The target is nucleoside-diphosphate kinase from Oricola.

Target sequence: MRHDKCLLTTKDFAMLESMLDRGPHISDSWRALLRRKVNSAEIVFRDDVPPDVVTLNSRVRFRVDDGRPEVRVLSHGCTSLPVGLSLPLTSPTGLALLGSRENQVTIIEDDEGRPVRIFVEKVLYQPEAAHREQLEAVERLSPQSRRSGFKVISGGLSPERSPRSGNRLCPGGSDDPGPSAA

Starting minibinder sequence: SNPIYLQFIAEKDGQYAYVFYDEGKKEYVIEFDEIDANDRLRFKSYDAAKQYLKDRGYEIVYVAQ

Predicted structure:
């Protein structure tokens, strides 16, 4: 039984810290859980998060106490998902799941101080893992990237993304003379 | 301890950007809400990361510490 670890992506941590500082007043138990996560979480970059960690917008199969398995998508705010599909972070269960791993138990308190056990069975979809798989698939379809040593990243990014043909500059951003750009 | 520290959050038209300090590499990293942002948005200084976002119309909405 594992219930002492919380592993948050950089984005998910920033969101929780912002909610703790200026977010809604849900309940005292909810805010205590939020504070515990912000104060104790290990932070990883989105590219480095293990695929079995629950992140925002992950689709997760879990159980509450000895209940039936539930499958939900963790959401931060309003969503077009059906009511039975989404699980907001403003719910104690949603907040408890964020940063948990497969086979992890998290114990939270209800409003009467009684323990509630939340068990992660499976992370069915993690956006970060899916994105890494998509990038790997694009790389396999572009033989030039192997010869040049550069990845081809498709998509409508405005920020300075991977260099194309041999360019190592970040043209829009840095005033550093270092390796990343002018 | 975590070698990654939130610096600030910036916002433009409902889009968020998050700036972290990566202590292991001594670099400031910008991440955007959209997942396709990557680690090539790294800067040697806080002010370089901040100026990059300012030039793109972002406003700082939360400062850590």
């Amino acid at each position: 039984m594992r219930h002492d670890k919380c592993l948050l992506t950089t984005k998910d941590f920033a969101m929780l810290e912002s909610m703790l500082d200026r977010g809604p007043h849900i309940s005292d138990s909810w805010r205590a859980l939020l504070r515990r996560k912000v104060n104790s979480a290990e932070i990883v970059f989105r590219d480095d998060v293990p695929p079995d960690v629950v992140t925002l917008n992950s689709r997760v199969r879990f159980r509450v106490d000895d209940g039936r398995p539930e499958v939900r998508v963790l959401s931060h705010g309003c969503t077009s998902l059906p009511v039975g599909l989404s699980l907001p972070l403003t719910s104690p269960t949603g907040l408890a799941l964020l940063g948990s791993r497969e086979n992890q138990v998290t114990i939270i308190e209800d409003d009467e101080g009684r323990p509630v056990r939340i068990f992660v069975e499976k992370v069915l979809y993690q956006p970060e893992a899916a994105h890494r798989e998509q990038l790997e698939a694009v790389e396999r379809l572009s033989p030039q990237s192997r010869r040049s040593g550069f990845k081809v990243i498709s998509g409508g990014l405005s920020p300075e993304r991977s260099p194309r043909s041999g360019n190592r500059l970040c043209p829009g951003g840095s005033d550093d003379p270092g390796p990343s750009a002018a | 301890s975590n070698p990654i520290y939130l610096q600030f959050i910036a916002e433009k038209d409902g889009q968020y950007a998050y700036v972290f300090y990566d202590e292991g590499k001594k670099e400031y990293v910008i991440e955007f809400d959209e997942i396709d942002a990557n680690d090539r948005l790294r800067f040697k200084s806080y002010d370089a990361a901040k100026q990059y976002l300012k030039d793109r119309g972002y406003e700082i909405v939360y400062v850590a510490q």

Every structure and outcome here comes from computer prediction, with no experimental check.

Problem: The binder's second strand receives p.Phe20Leu. How does this design compare with the starting one?

Solution: Predicted affinity falls sharply. Phe20 lies against the target's helical residues Thr10 and Ala14. Leucine keeps Thr10 but trades Ala14 for Phe45 as the binder shifts, and a new hydrogen bond from binder Glu31 to the target's Arg46 backbone does not compensate. The broad ring probably fills this space better than a branched chain. The starting sequence remains the working design.

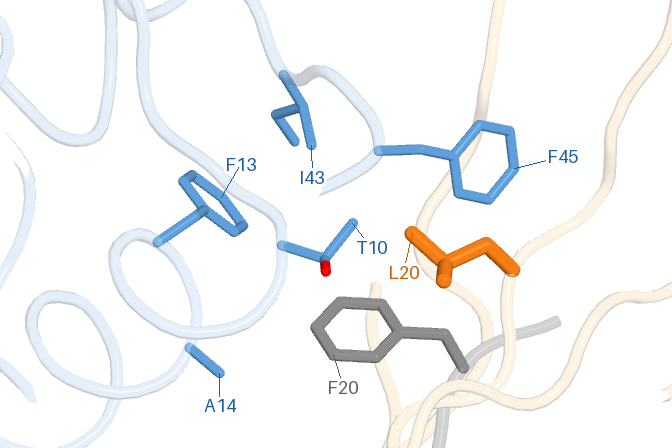
The p.Phe20Leu site with target Thr10, Ala14 and Phe45, showing the old side chain in gray, the new in orange and target residues in blue. Only one of the repeated predictions is pictured each time, with dashes for its possible hydrogen bonds; only those that persist from model to model count as bonds in the text.

Problem: What follows from p.Ile35Leu in a binder loop, together with p.Arg40Lys in the fourth strand?

Solution: The result is a predicted gain. Leu35 keeps isoleucine's packing against target Arg46, Pro127 and His131, gives up Glu128 and adds a backbone hydrogen bond with His131. Arg40 has no lasting partner, whereas Lys40 rests on target Phe45 and forms a salt bridge with Asp47. In the shifted pose, binder Phe20 reaches Phe13, while Glu31 loses its packing and Phe32 its backbone hydrogen bond with target Arg46. Either edit could be responsible, and both enter the working design.

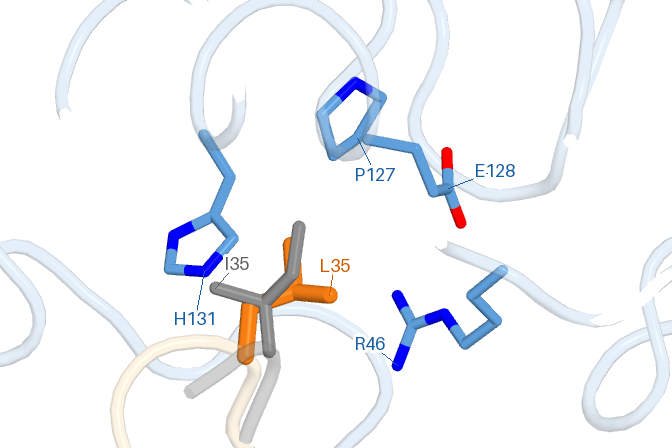
The p.Ile35Leu site with target Arg46, Pro127, Glu128 and His131, the old binder overlaid on the new pose.

Problem: How does the binder respond to p.Ala10Ser in its first strand and p.Asp36Asn in a loop?

Solution: Predicted affinity holds about level. Neither alanine nor serine at position 10 engages the target steadily, and residue 36 only grazes target His131, charged or not. Both sites seem peripheral, and neither edit is kept.

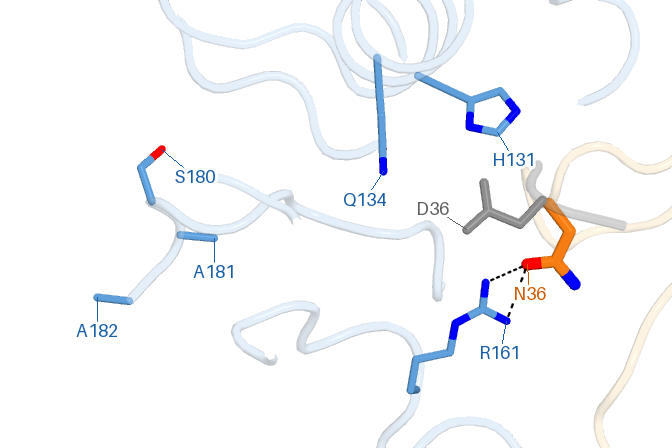
The p.Asp36Asn site with target His131 and Gln134.

Problem: What is the effect of giving a binder loop a side chain through p.Gly14Gln?

Solution: There is no clear predicted change. Glycine has no regular target contact, while glutamine reaches Arg168 in the target's C-terminal stretch. That stretch is rich in glycine, serine and proline and may be too flexible to offer much grip. Gly14 stays.

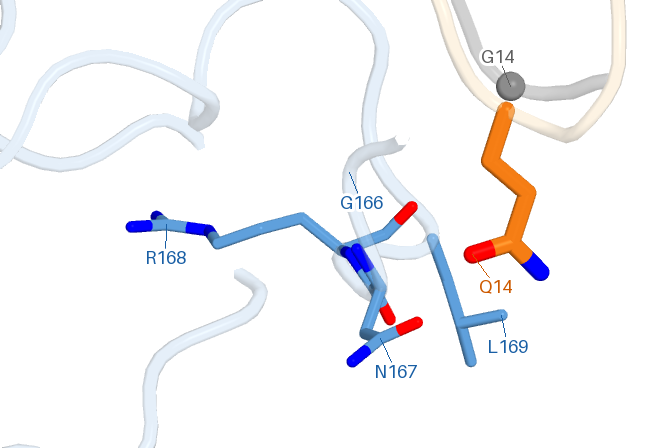
The p.Gly14Gln site with target Asn167, Arg168 and Leu169.

Problem: A design combines p.Ile9Ala, p.Asp22Tyr and p.Glu31Lys across the binder's first three strands. How does it fare?

Solution: It suffers a large predicted loss, and the binder cannot be placed reliably. In the working design, Ile9 touches target Ala14, Asp22 and Glu31 lean on Phe45, and Glu31 hydrogen-bonds to Thr10. Alanine shortens a hydrophobic contact, tyrosine adds bulk, and lysine brings positive charge near target Lys11 and Arg46. Any of these could hurt, and all are discarded.

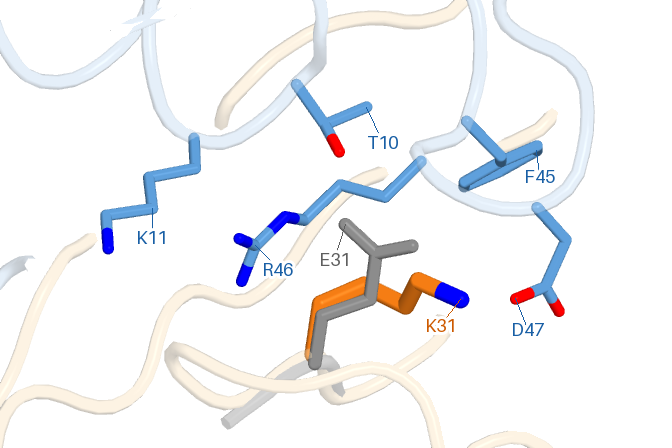
The p.Glu31Lys site with target Thr10, Lys11, Phe45 and Arg46, the variant overlaid on the earlier pose.

Problem: What happens when p.Glu34Leu makes a binder loop more hydrophobic?

Solution: Predicted affinity barely moves. Glutamate has no stable partner, whereas leucine meets Gly173 and Ser174 near the target's C-terminus. The pose shifts, and binder Asp33 packs against target Lys11. These additions apparently count for little, so Glu34 remains.

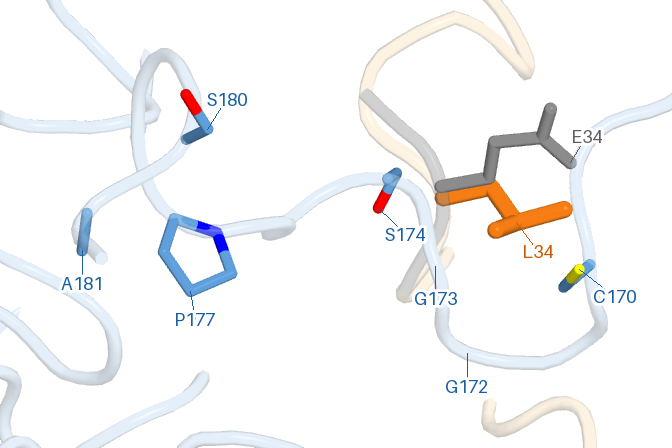
The p.Glu34Leu site with target Gly173, Ser174 and Pro177.

Problem: The edits p.Phe20Arg and p.Leu35Asp put charges in the binder's second strand and a loop. What results?

Solution: Predicted affinity drops steeply, and no trustworthy pose emerges. Phe20 normally covers target Thr10, Phe13 and Ala14, while Leu35 nestles against Arg46, Pro127 and His131. Burying charge in either place is probably costly, although the pair cannot be separated. The working design stands.

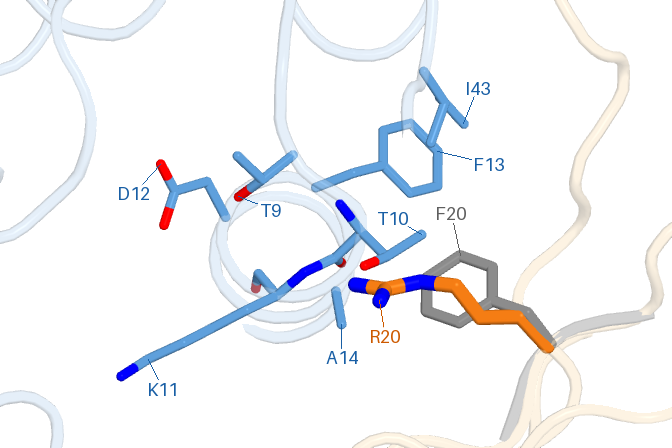
The p.Phe20Arg site with target Thr10, Phe13 and Ala14, the variant overlaid on the earlier pose.

Problem: What does p.Glu31Tyr, alone in the binder's third strand, do?

Solution: A large predicted loss follows, with the binder's placement uncertain. Glutamate hydrogen-bonds to target Thr10 and lies against Phe45. Tyrosine can also form hydrogen bonds, but it is bulky, rigid and neutral. The site appears to suit a slim acidic side chain, which also fits the earlier design containing Lys31. Glu31 is retained.

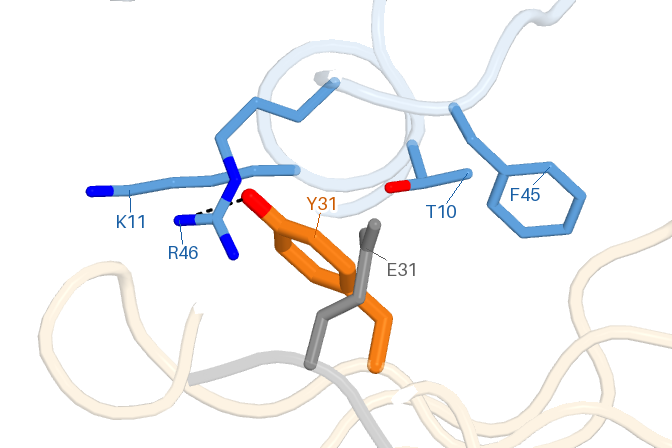
The p.Glu31Tyr site with target Thr10, Lys11, Phe45 and Arg46.

Problem: How do p.Ile4Thr and p.Tyr18Glu, in the binder's first and second strands, affect the design?

Solution: Predicted affinity falls far, leaving no dependable pose. Ile4 sits on the target's hydrophobic Ile43 and Phe45, and Tyr18 on Lys11 and Ala14. Both replacements are smaller and more polar. Glutamate might in principle pair with Lys11, but lost nonpolar surface at one or both sites plausibly matters more. Neither edit is adopted.

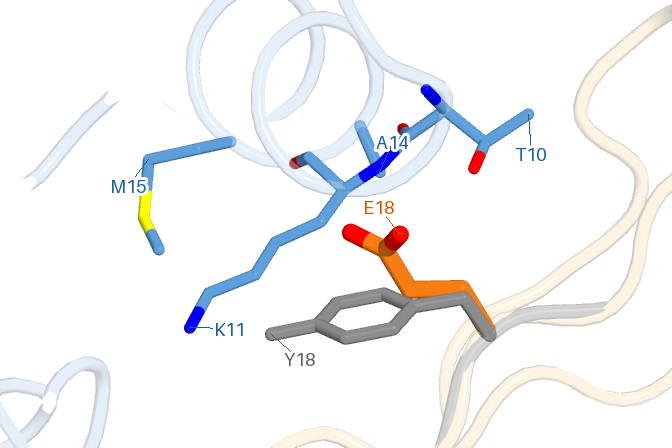
The p.Tyr18Glu site with target Lys11, Ala14 and Met15, the variant overlaid on the earlier pose.

Problem: What comes of lengthening an acidic binder loop residue with p.Asp33Glu?

Solution: The prediction is essentially unchanged. Asp33 forms a salt bridge with target Lys11 and a backbone hydrogen bond with Arg46. Glutamate, in a shifted pose, keeps only the hydrogen bond, suggesting that this particular salt bridge is dispensable. The working design keeps Asp33.

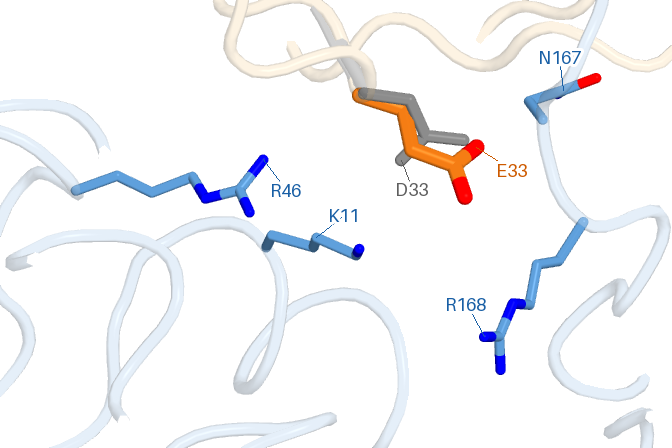
The p.Asp33Glu site with target Lys11 and Arg46, the old binder overlaid on the new pose.

Problem: The binder's second and third strands take p.Asp22Glu and p.Val29Phe. What is the outcome?

Solution: This design shows a predicted loss. Asp22 and Val29 both touch target Phe45, but the binder now docks differently and neither replacement holds a target contact. Larger side chains may not fit around the target's ring, though which one matters is unresolved. Both edits are dropped.

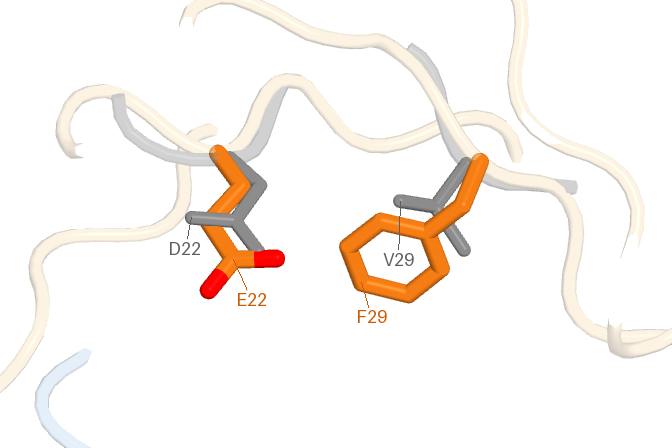
The p.Asp22Glu and p.Val29Phe sites, the old binder overlaid on the new pose, with no target residue near enough to draw.

Problem: How does removing a binder loop charge with p.Glu34Gln play out?

Solution: Predicted affinity stays much the same. Neither side chain engages the target consistently. Together with the leucine design, this suggests that position 34 is tolerant. The edit is not carried forward.

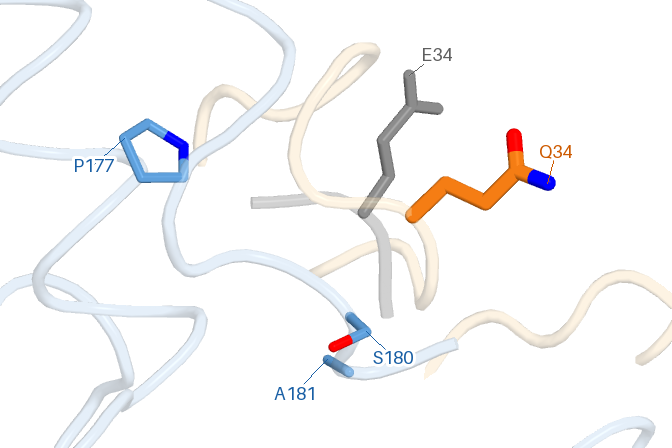
The p.Glu34Gln site with target Pro177, Ser180 and Ala181.

Problem: What does p.Ile4Leu do in the binder's first strand?

Solution: Predicted affinity rises. Leucine keeps isoleucine's contacts with target Ile43 and Phe45 and adds Val44, which the starting design also touches. Binder Phe20 now reaches Ile43, while Asp22 leaves Phe45. The side chains are equal in size, so moving the branch point probably improves the fit against this hydrophobic strand. Leu4 joins the working design.

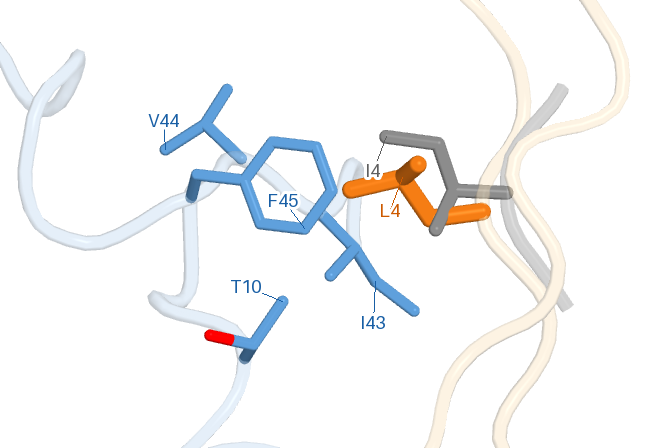
The p.Ile4Leu site with target Ile43, Val44 and Phe45.

Problem: A design carries p.Leu6Phe in the binder's first strand, with p.Tyr16Leu and p.Tyr18Phe in the second. How does it compare?

Solution: Together they bring a predicted gain. Phe6 sets a broader side chain against leucine's partners, target Phe13, Ala14 and Glu17. Phe18 keeps Lys11 and Ala14 and adds Met15, a nonpolar neighbor that may suit a ring without a hydroxyl. Residue 16 stays marginal, brushing target Met15 instead of Pro171 and Gly172. As the pose shifts, binder Asp33 packs against Lys11 and forms a salt bridge with Arg46, and binder Tyr62 hydrogen-bonds to Asp21. No edit can be credited alone, and all three pass into the working design.

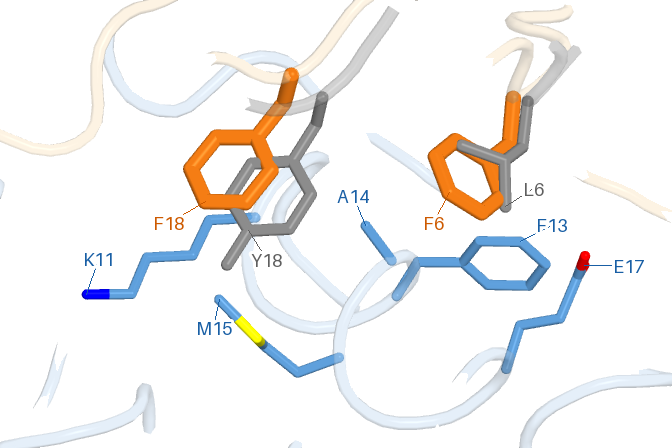
The p.Leu6Phe and p.Tyr18Phe sites with target Lys11, Phe13, Ala14, Met15 and Glu17.

Problem: What results from p.Gly14Gln and p.Ala64Tyr in binder loops, combined with p.Phe20Thr in the second strand?

Solution: The predicted loss is large. Thr20 keeps target Thr10 and picks up Phe45 but gives up Phe13, Ala14 and Ile43. Tyr64 lies against Phe13 and Glu17, where alanine only grazes Glu17, and Gln14 merely skims Arg168 and Leu169. The binder shifts, separating its Phe6 from Glu17 and its Lys40 from Phe45, and breaking Val61's backbone hydrogen bond with Arg22. Since p.Gly14Gln is neutral earlier and p.Phe20Leu harmful, the missing ring is the likeliest cause, though Tyr64 may contribute. None is kept.

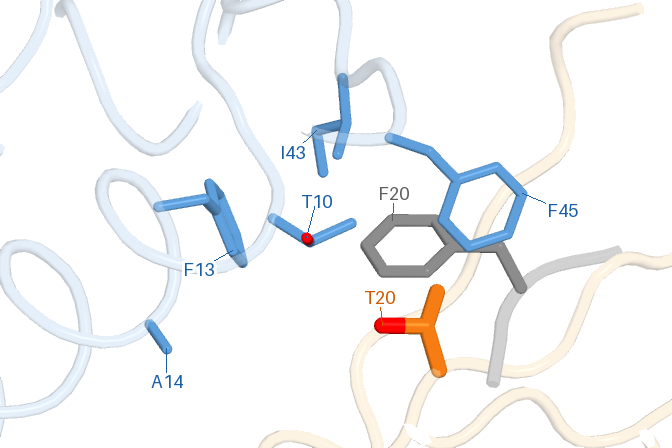
The p.Phe20Thr site with target Thr10, Phe13, Ala14, Ile43 and Phe45.

Problem: How does the binder fare with p.Phe18Asp and p.Phe20Leu in its second strand?

Solution: Predicted affinity plunges, and the pose becomes unreliable. Phe18 covers target Lys11, Ala14 and Met15, while Phe20 spans Thr10, Phe13, Ala14 and Ile43. Removing both rings probably strips much of the cover from the target's helix. Leu20 is damaging alone in the starting sequence, so the share due to Asp18 is unknown. Both phenylalanines stay.

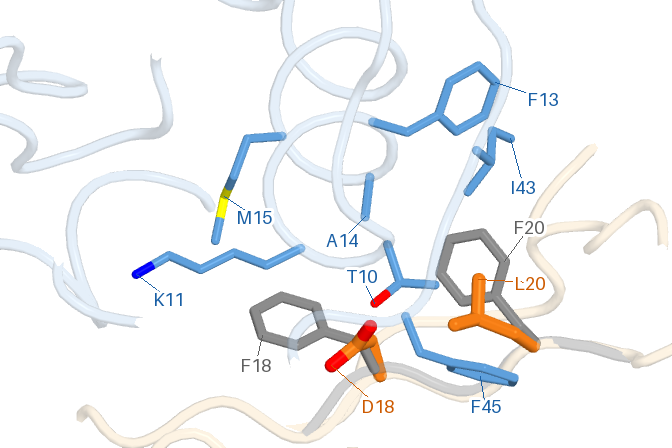
The p.Phe18Asp and p.Phe20Leu sites with target Lys11, Phe13, Ala14, Met15 and Ile43, the variant overlaid on the earlier pose.

Problem: What is the effect of p.Asp33Phe in a binder loop, with p.Arg42Val in the fourth strand?

Solution: Predicted affinity falls. Phe33 still touches target Lys11 but loses aspartate's salt bridges to Lys11 and Arg46 and its backbone hydrogen bond with Arg46. Val42 lacks arginine's faint contact with Phe45. In the shifted pose, binder Phe32 regains a backbone hydrogen bond with Arg46, but Lys40 parts from Asp47. Given that glutamate is tolerated at position 33, this basic patch may prefer an acid, although Val42 could share the blame. Neither edit is retained.

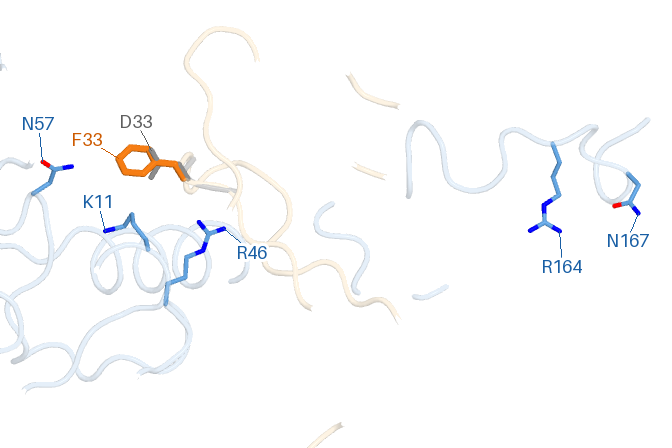
The p.Asp33Phe site with target Lys11 and Arg46.

The best design overall carries p.Ile4Leu, p.Leu6Phe, p.Tyr16Leu, p.Tyr18Phe, p.Ile35Leu and p.Arg40Lys. It shows a large predicted gain over the start, with a confidently modelled interface.

Final sequence: SNPLYFQFIAEKDGQLAFVFYDEGKKEYVIEFDELDANDKLRFKSYDAAKQYLKDRGYEIVYVAQ

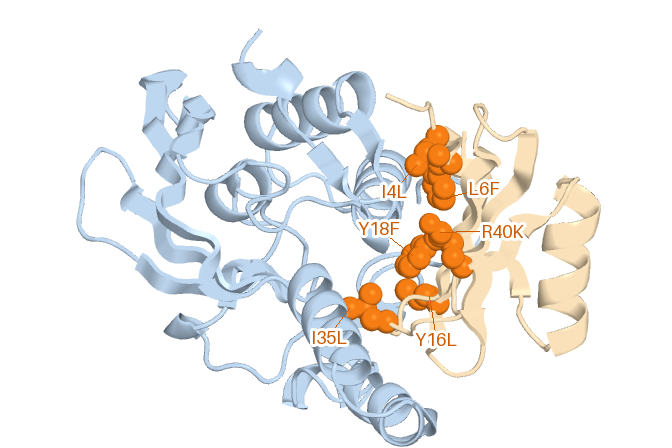
The whole final complex, with the target pale blue, the binder pale orange and side chains that differ from the start as orange spheres.

The predictions favor a hydrophobic binder face. Phe6, Ile9, Phe18 and Phe20 cover the target's helix around Ala14, with the strongest evidence for the ring at position 20. Leu4 and the compact Val29 meet the target's Ile43 to Phe45 segment, and Leu35 fits against Arg46, Pro127 and His131.

Around this core, the predictions favor matched polar groups: binder Glu31 beside target Thr10, an acid at position 33 near Lys11 and Arg46, and Lys40 opposite Asp47. Binder Tyr62 hydrogen-bonds to target Glu17 and Asp21, and the backbones of Val61 and Gln65 bond to Arg22 and Glu17, though no design edits these positions.

The predictions disfavor replacing Phe20, putting tyrosine at position 31, and combinations that shrink or charge the hydrophobic face or crowd target Phe45. The edits tried at binder positions 10, 14, 34 and 36 offer no clear predicted benefit, even when they reach the target's C-terminal stretch.